Changing a nanobody against a bacterial PASTA domain-containing protein

The target is a PASTA domain-containing protein from an Erysipelotrichaceae bacterium, or possibly one domain of it.

Target sequence: MPYISKKRATEYGYDNPNLQTIQVPDKYPITDAKRWLKENGYLYKNHRKTTNYNRFIQNDVIRGAQYYSKTLPNGIILTFQKF

Starting binder, a 126-residue nanobody: QVQLQESGGGLVAAGGSLRLSCAASGNDSVLGIMGWYRQAPGKERELVASINLVGRTKYADSVKGRFTISRDNAKNTVYLAMASLKPEDTAVYYCAAVDFPRARFGRIRASDYQYWGQGTQVTVSS

In silico complex, binder last:
Amino acid sequence: MPYISKKRATEYGYDNPNLQTIQVPDKYPITDAKRWLKENGYLYKNHRKTTNYNRFIQNDVIRGAQYYSKTLPNGIILTFQKF
Amino acid sequence: QVQLQESGGGLVAAGGSLRLSCAASGNDSVLGIMGWYRQAPGKERELVASINLVGRTKYADSVKGRFTISRDNAKNTVYLAMASLKPEDTAVYYCAAVDFPRARFGRIRASDYQYWGQGTQVTVSS
């Protein structure tokens, strides 16, 4: 997974907070999750299955960022980086 | 309940520039898509531009190269920078947004937007 420094992320104009990961509960078929992600402009081609989720990386890891997550009513978890 | 407030409209000469802003306030929803629509008198409301949570954009063909949409996720604000304005750009411009994620399959249509602003008038004089 690519890393980037806080300084470089700022110079490149990365969003802050920056959406780093989308986790979709594995109860949703993977083909539906990928189709939705593709049609809405999110990265979708590579995922990693975890215990209860399919995890889709959206951005570089920012070194030293503060991470937080929000769980939506449908169970999707969004993980943000604040730098 | 999300509230959208537009600003930045007005009267401008052809060839001029304006920057529209739309601030979202209200509940703790995550807005997955924010965008701008416009409606001229006697015409249907049309998409101008939209932007998702990671900065990916869509533009109407009529505005490509002249308008730029951006968003500031820290301020929950979306912007539309309008340059090289033409009389044809005269319309009421509406901010619109939809919660992330949408549960439906397929493309997000105008009818799928959950929140709309009151609109701001842009008038481009000849």

The target's site combines a hydrophobic patch (L19, W36, Y42, L72, I76, L78, F80) with hydrogen-bonding groups where a helix runs into a loop (E39, N40, G41). Numbering is sequential along each chain and follows no antibody scheme. All structures and binding changes here are computational predictions, not observations.

Each round changes the reference, meaning the best binder so far. Changes are discarded unless they improve on it.

1. In CDR3, F105 grazes target E39, and the G106 backbone hydrogen-bonds to it. Does the F105I, G106S variant outperform the reference?

Prediction: No, it underperforms. It has no reliable pose, so contacts cannot show which change is responsible.

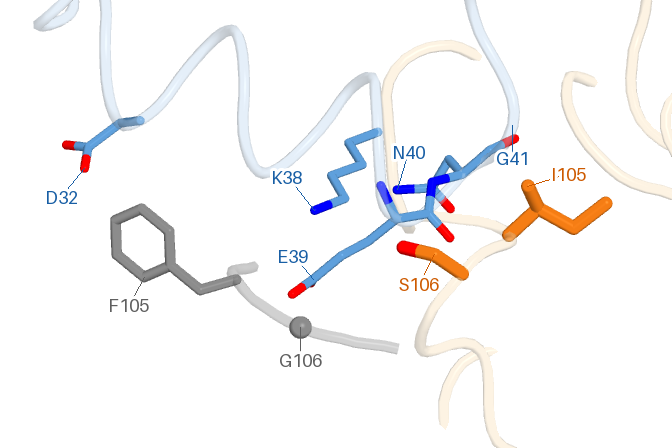
F105I and G106S overlaid on the earlier pose near target E39, with old side chains gray, new ones orange and target residues blue. Each close-up shows one of several predicted models, with close polar atoms joined by dashes; the discussion ignores those that don't recur across predictions.

2. Binder L53 in CDR2 contacts target L19, Y42 and F80, while F100 in CDR3 contacts target W36, Y42, L72 and L78. Is binding impaired by L53D with F100V?

Prediction: Yes, it is impaired. The pose is uncertain; adding a charge and removing a ring could each disrupt hydrophobic packing.

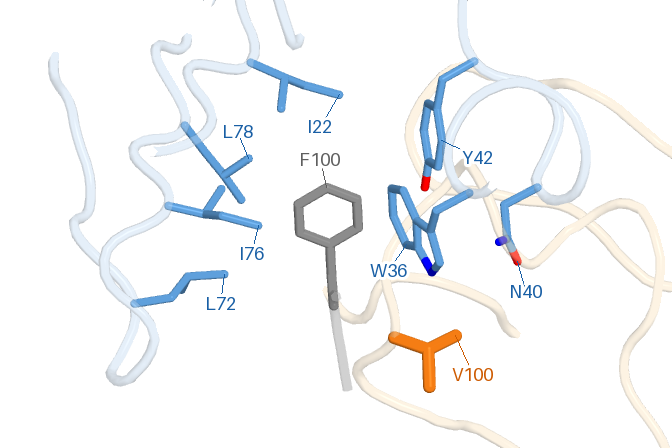
F100V overlaid on the earlier pose near target W36, Y42 and L78.

3. Binder R56 in CDR2 rests against target G41; R104 in CDR3 has no steady partner. Compared with the reference, do R56T and R104Q improve binding?

Prediction: No, binding is on a par. T56 hydrogen-bonds to the target G41 backbone and Q104 brushes target W36. Neither arginine seems essential.

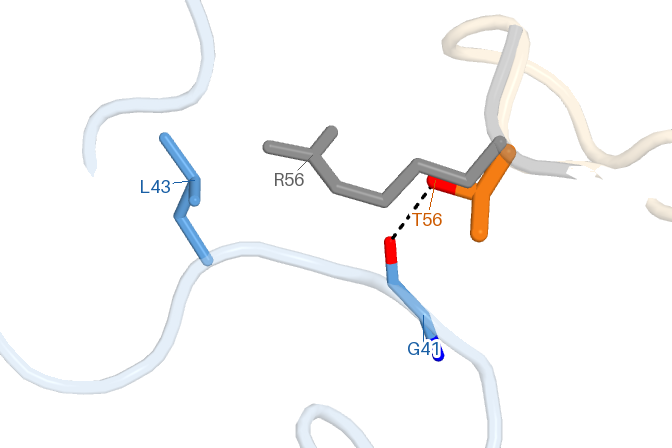
R56T beside target G41 and L43.

4. Binder V54 in CDR2 touches target L19, Y42 and Q58, and R56 touches target G41. How do V54F and R56K affect binding strength?

Prediction: It decreases, and no dependable pose emerges. Since position 56 tolerates threonine, crowding by F54 is the likelier cause, though it is not isolated.

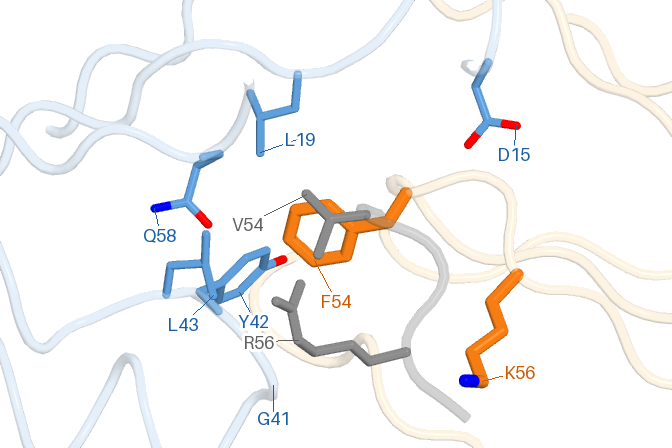
V54F and R56K near target L19, G41, Y42 and Q58.

5. Binder L53 lies against target L19, Y42 and F80. Does L53S weaken the interaction?

Prediction: Yes, it weakens it. The binder cannot be placed reliably, and serine is probably too small and polar for this patch.

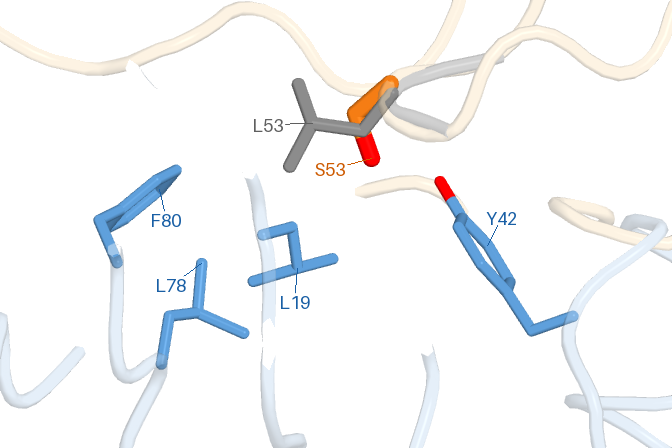
L53S overlaid on the earlier pose near target L19, Y42 and F80.

6. Binder N52 in CDR2 hydrogen-bonds to the backbone of target N40 and G41 and touches target Y42. Does N52D outperform the reference?

Prediction: No, it underperforms, with an uncertain pose. Aspartate cannot donate hydrogen bonds to backbone carbonyls as asparagine can, which may explain the loss.

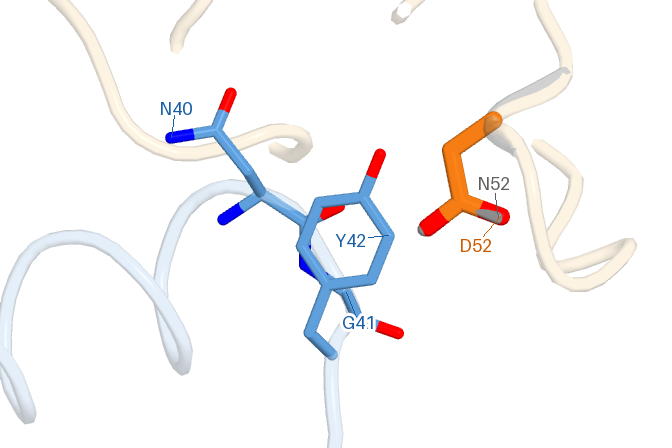
N52D overlaid on the earlier pose near target N40, G41 and Y42.

7. Binder G55 in CDR2 skims target D15, and P101 in CDR3 contacts target W36, L72 and I76. Is binding impaired by G55S with P101L?

Prediction: Not at all; it is enhanced, and both changes enter the reference. S55 hydrogen-bonds to target D15, and L101 meets target L72, P73 and N74. The binder backbone at A103 and R104 gains hydrogen bonds to target N40, while G32 and N52 lose theirs to target Y42 and G41, respectively. Either the added hydroxyl or leucine's longer reach could be helping.

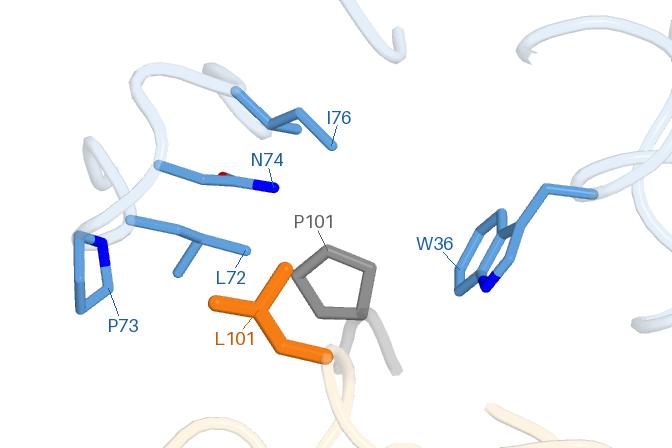
P101L near target W36, L72, P73 and N74.

8. Binder L53 contacts target L19, Y42 and F80, and the A103 backbone in CDR3 bonds to target N40. Do L53F and A103Y improve binding?

Prediction: No, binding declines sharply, leaving no trustworthy pose. Either new ring might be too bulky for its position.

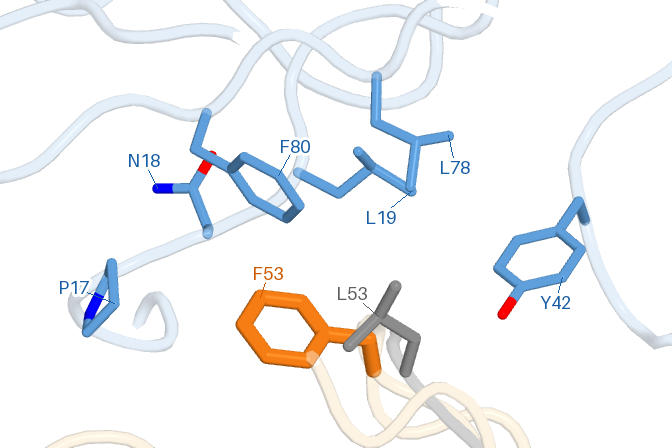
L53F near target L19, Y42 and F80.

9. Binder V30 in CDR1 sits against target L72 and L78. What does V30Y do to binding strength?

Prediction: It decreases. Y30 retains only target L72, and binder R56 loses a hydrogen bond to the target G41 backbone. The larger side chain apparently fits poorly in this reference.

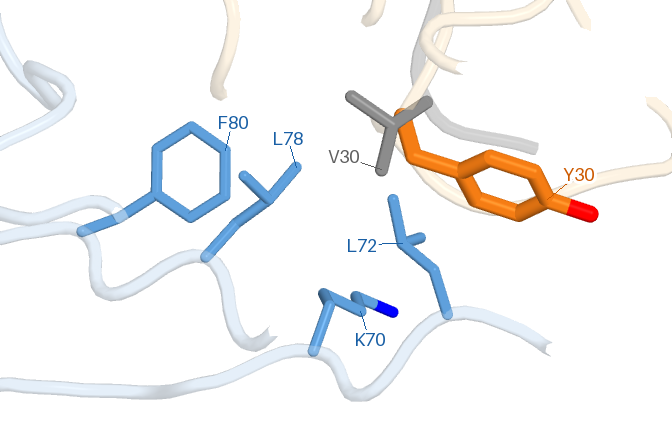
V30Y near target K70, L72, L78 and F80.

10. Binder A103 hydrogen-bonds to target N40 through its backbone. Does A103G weaken the interaction?

Prediction: No, the interaction tightens, and A103G is kept. The backbone bond survives, N52 regains its bond to target G41, and the L53 backbone bonds to target Y42, although some hydrophobic contacts go. Glycine's flexibility may let CDR3 relax so that CDR2 seats better.

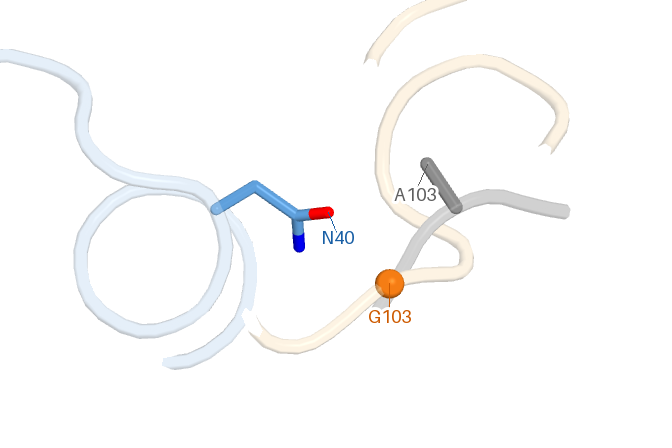
A103G beside target N40.

11. Binder V30 now touches target K70, L72 and L78. Does V30Y outperform this reference?

Prediction: No, performance is on par. Y30 contacts target K70, L78 and F80, while binder V54 loses target Q58 and framework N73 loses its bond to target P17. Gains and losses may cancel.

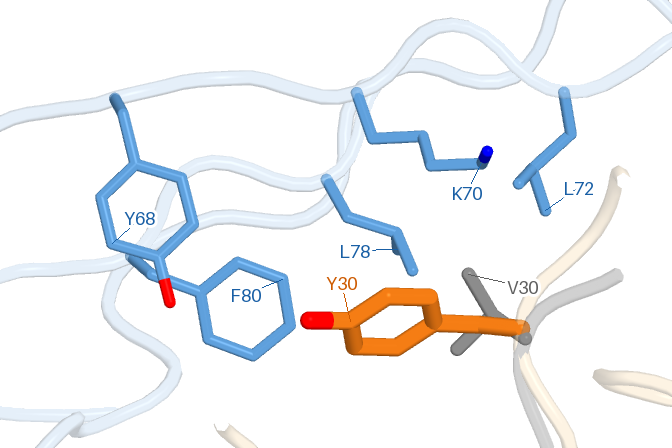
V30Y near target Y68, K70, L78 and F80.

12. Binder F100 nestles among target I22, Y42, L72 and L78. Is binding impaired by F100Y?

Prediction: Yes, severely, and the pose becomes unreliable. Tyrosine adds just a hydroxyl, which probably finds neither room nor a partner in this hydrophobic setting.

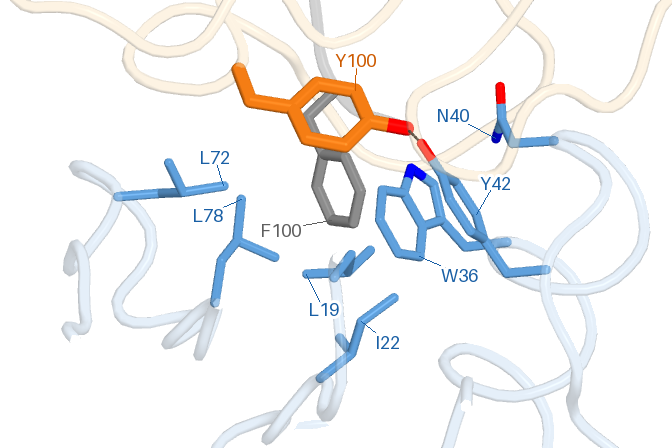
F100Y among target I22, W36, Y42, L72 and L78.

13. Binder V54 contacts target L19, Y42 and Q58. Does V54N improve binding over the reference?

Prediction: No, binding is on a par. N54 touches only target Y42, suggesting that valine's other contacts are dispensable.

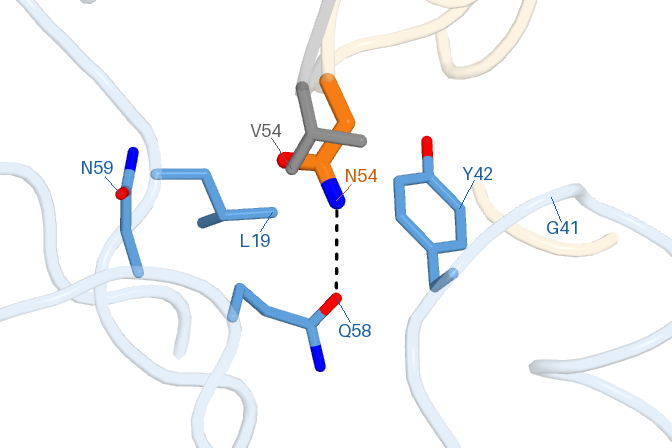
V54N near target L19, Y42 and Q58.

14. Binder V54 still contacts target L19, Y42 and Q58, while I108 in CDR3 has no lasting contact. How do V54N and I108Q affect binding strength?

Prediction: It is essentially unaffected. N54 touches target Y42 and hydrogen-bonds to target Q58, and Q108 finds no steady partner. Contacts lost by binder R56, N73 and F105 may offset the new bond.

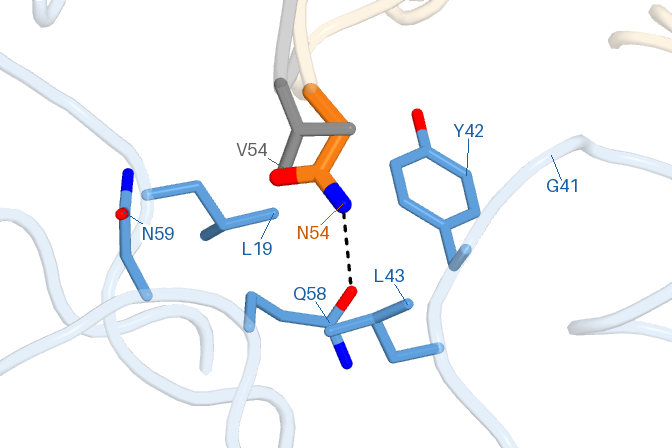
V54N near target Y42, Q58 and N59.

15. Binder V30 meets target K70, L72 and L78, and V54 meets target L19, Y42 and Q58. Do V30Y and V54N together weaken the interaction?

Prediction: No, the interaction tightens, and both changes are kept. The pose shifts: Y30 lies against target K70 and F80, and N54 hydrogen-bonds to target Q58 and N59. Binder I33 gains target W36 and N40, and binder K58 bonds to the target E39 backbone, while binder R56 and L101 give up some contacts. Each change alone is neutral on the same reference, so they seem to support the shifted pose jointly.

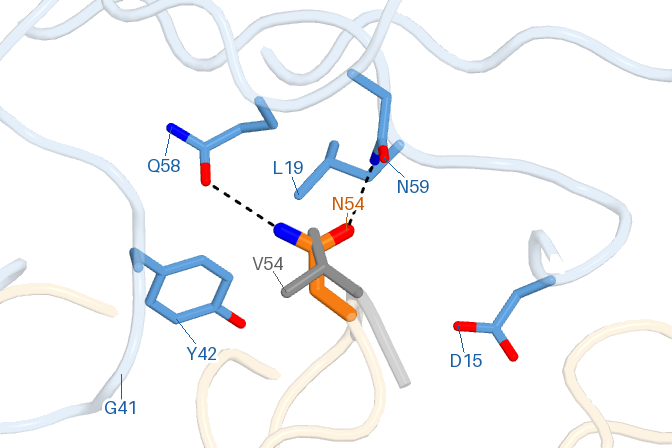
V54N with target Y42, Q58 and N59.

16. In CDR3, V98 makes no steady contact, and the G106 backbone bonds to target N40. Does the V98I, G106R variant outperform the reference?

Prediction: No, it falls far short. Neither new residue engages the target steadily, and binder I33 and K58 lose their recent gains. Arginine may distort a loop that needs glycine, but I98 could also contribute.

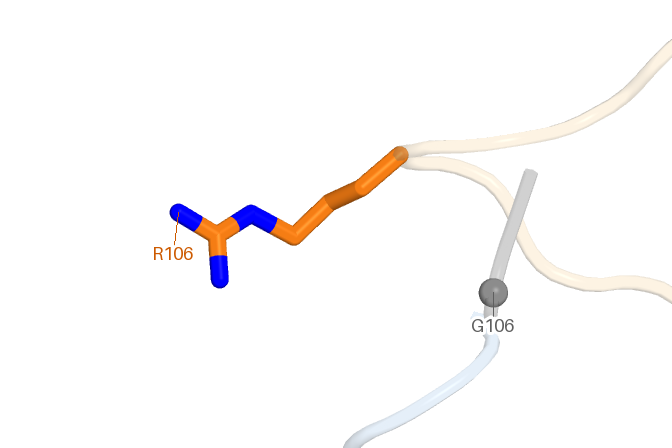
G106R, with the old binder overlaid on the new pose.

17. Binder N54 bonds to target Q58 and N59, and I108 now rests on target W36 and N40. Is binding impaired by N54V with I108L?

Prediction: Yes, greatly. V54 returns to packing against target L19, Y42 and Q58, L108 disengages, and binder K58 and F100 lose hydrogen bonds. Both changes plausibly undermine the shifted pose.

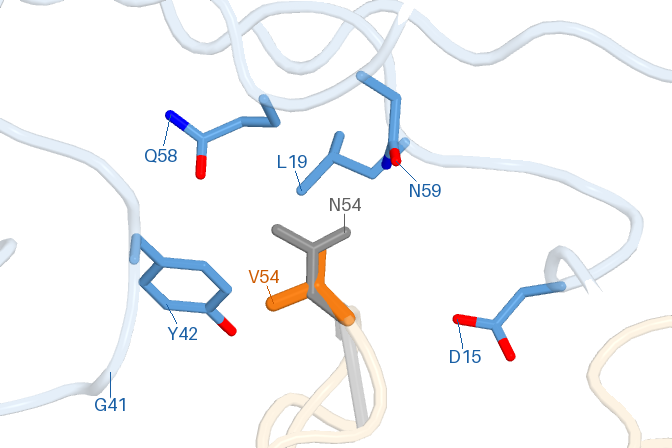
N54V near target L19, Y42, Q58 and N59.

18. Binder Y30 contacts target K70 and F80, and G106 bonds to target N40. Do Y30V and G106S improve binding?

Prediction: No, binding declines. V30 meets target L72 and L78, S106 hydrogen-bonds to target E39, and binder G32 and I33 lose contacts. Separating Y30 from N54 could account for the decline, so serine's role is unclear.

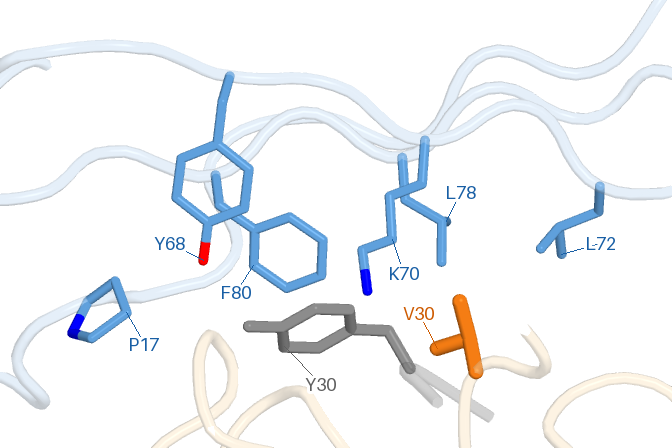
Y30V near target K70, L72, L78 and F80.

The best design comes from round 15. It carries V30Y, V54N, G55S, P101L and A103G, has a confidently modelled interface, and is predicted to bind far better than the start.

Final sequence: QVQLQESGGGLVAAGGSLRLSCAASGNDSYLGIMGWYRQAPGKERELVASINLNSRTKYADSVKGRFTISRDNAKNTVYLAMASLKPEDTAVYYCAAVDFLRGRFGRIRASDYQYWGQGTQVTVSS

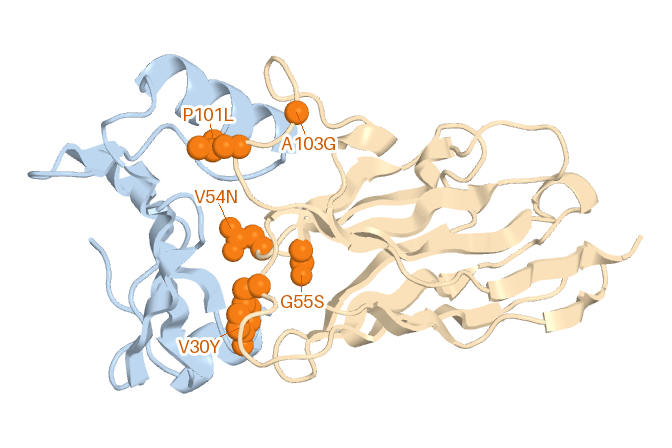
The final complex, with the target pale blue, the binder pale orange and side chains that differ from the start as orange spheres.

Against this target, the predictions favor a hydrophobic center: phenylalanine at binder position 100, among target I22, W36, Y42, L72, I76 and L78, and leucine at 53, against target L19 and Y42. Around it they favor neutral hydrogen-bonding side chains, with N52 facing the target N40 and G41 backbone, and N54 facing target Q58 and N59, provided binder Y30 is also present. Binder S55 and L101 are favored as a pair, and glycine at 103 helps on its own. Binder G106 and I108, beside the target helix, look worth retaining, though neither is changed alone.

The predictions disfavor a hydroxyl on the ring at 100, aspartate at 52 and serine at 53. Less certainly, because the evidence comes from paired changes, they also argue against charge at 53, a smaller residue at 100, and bulky side chains at 53, 54, 103 or 106.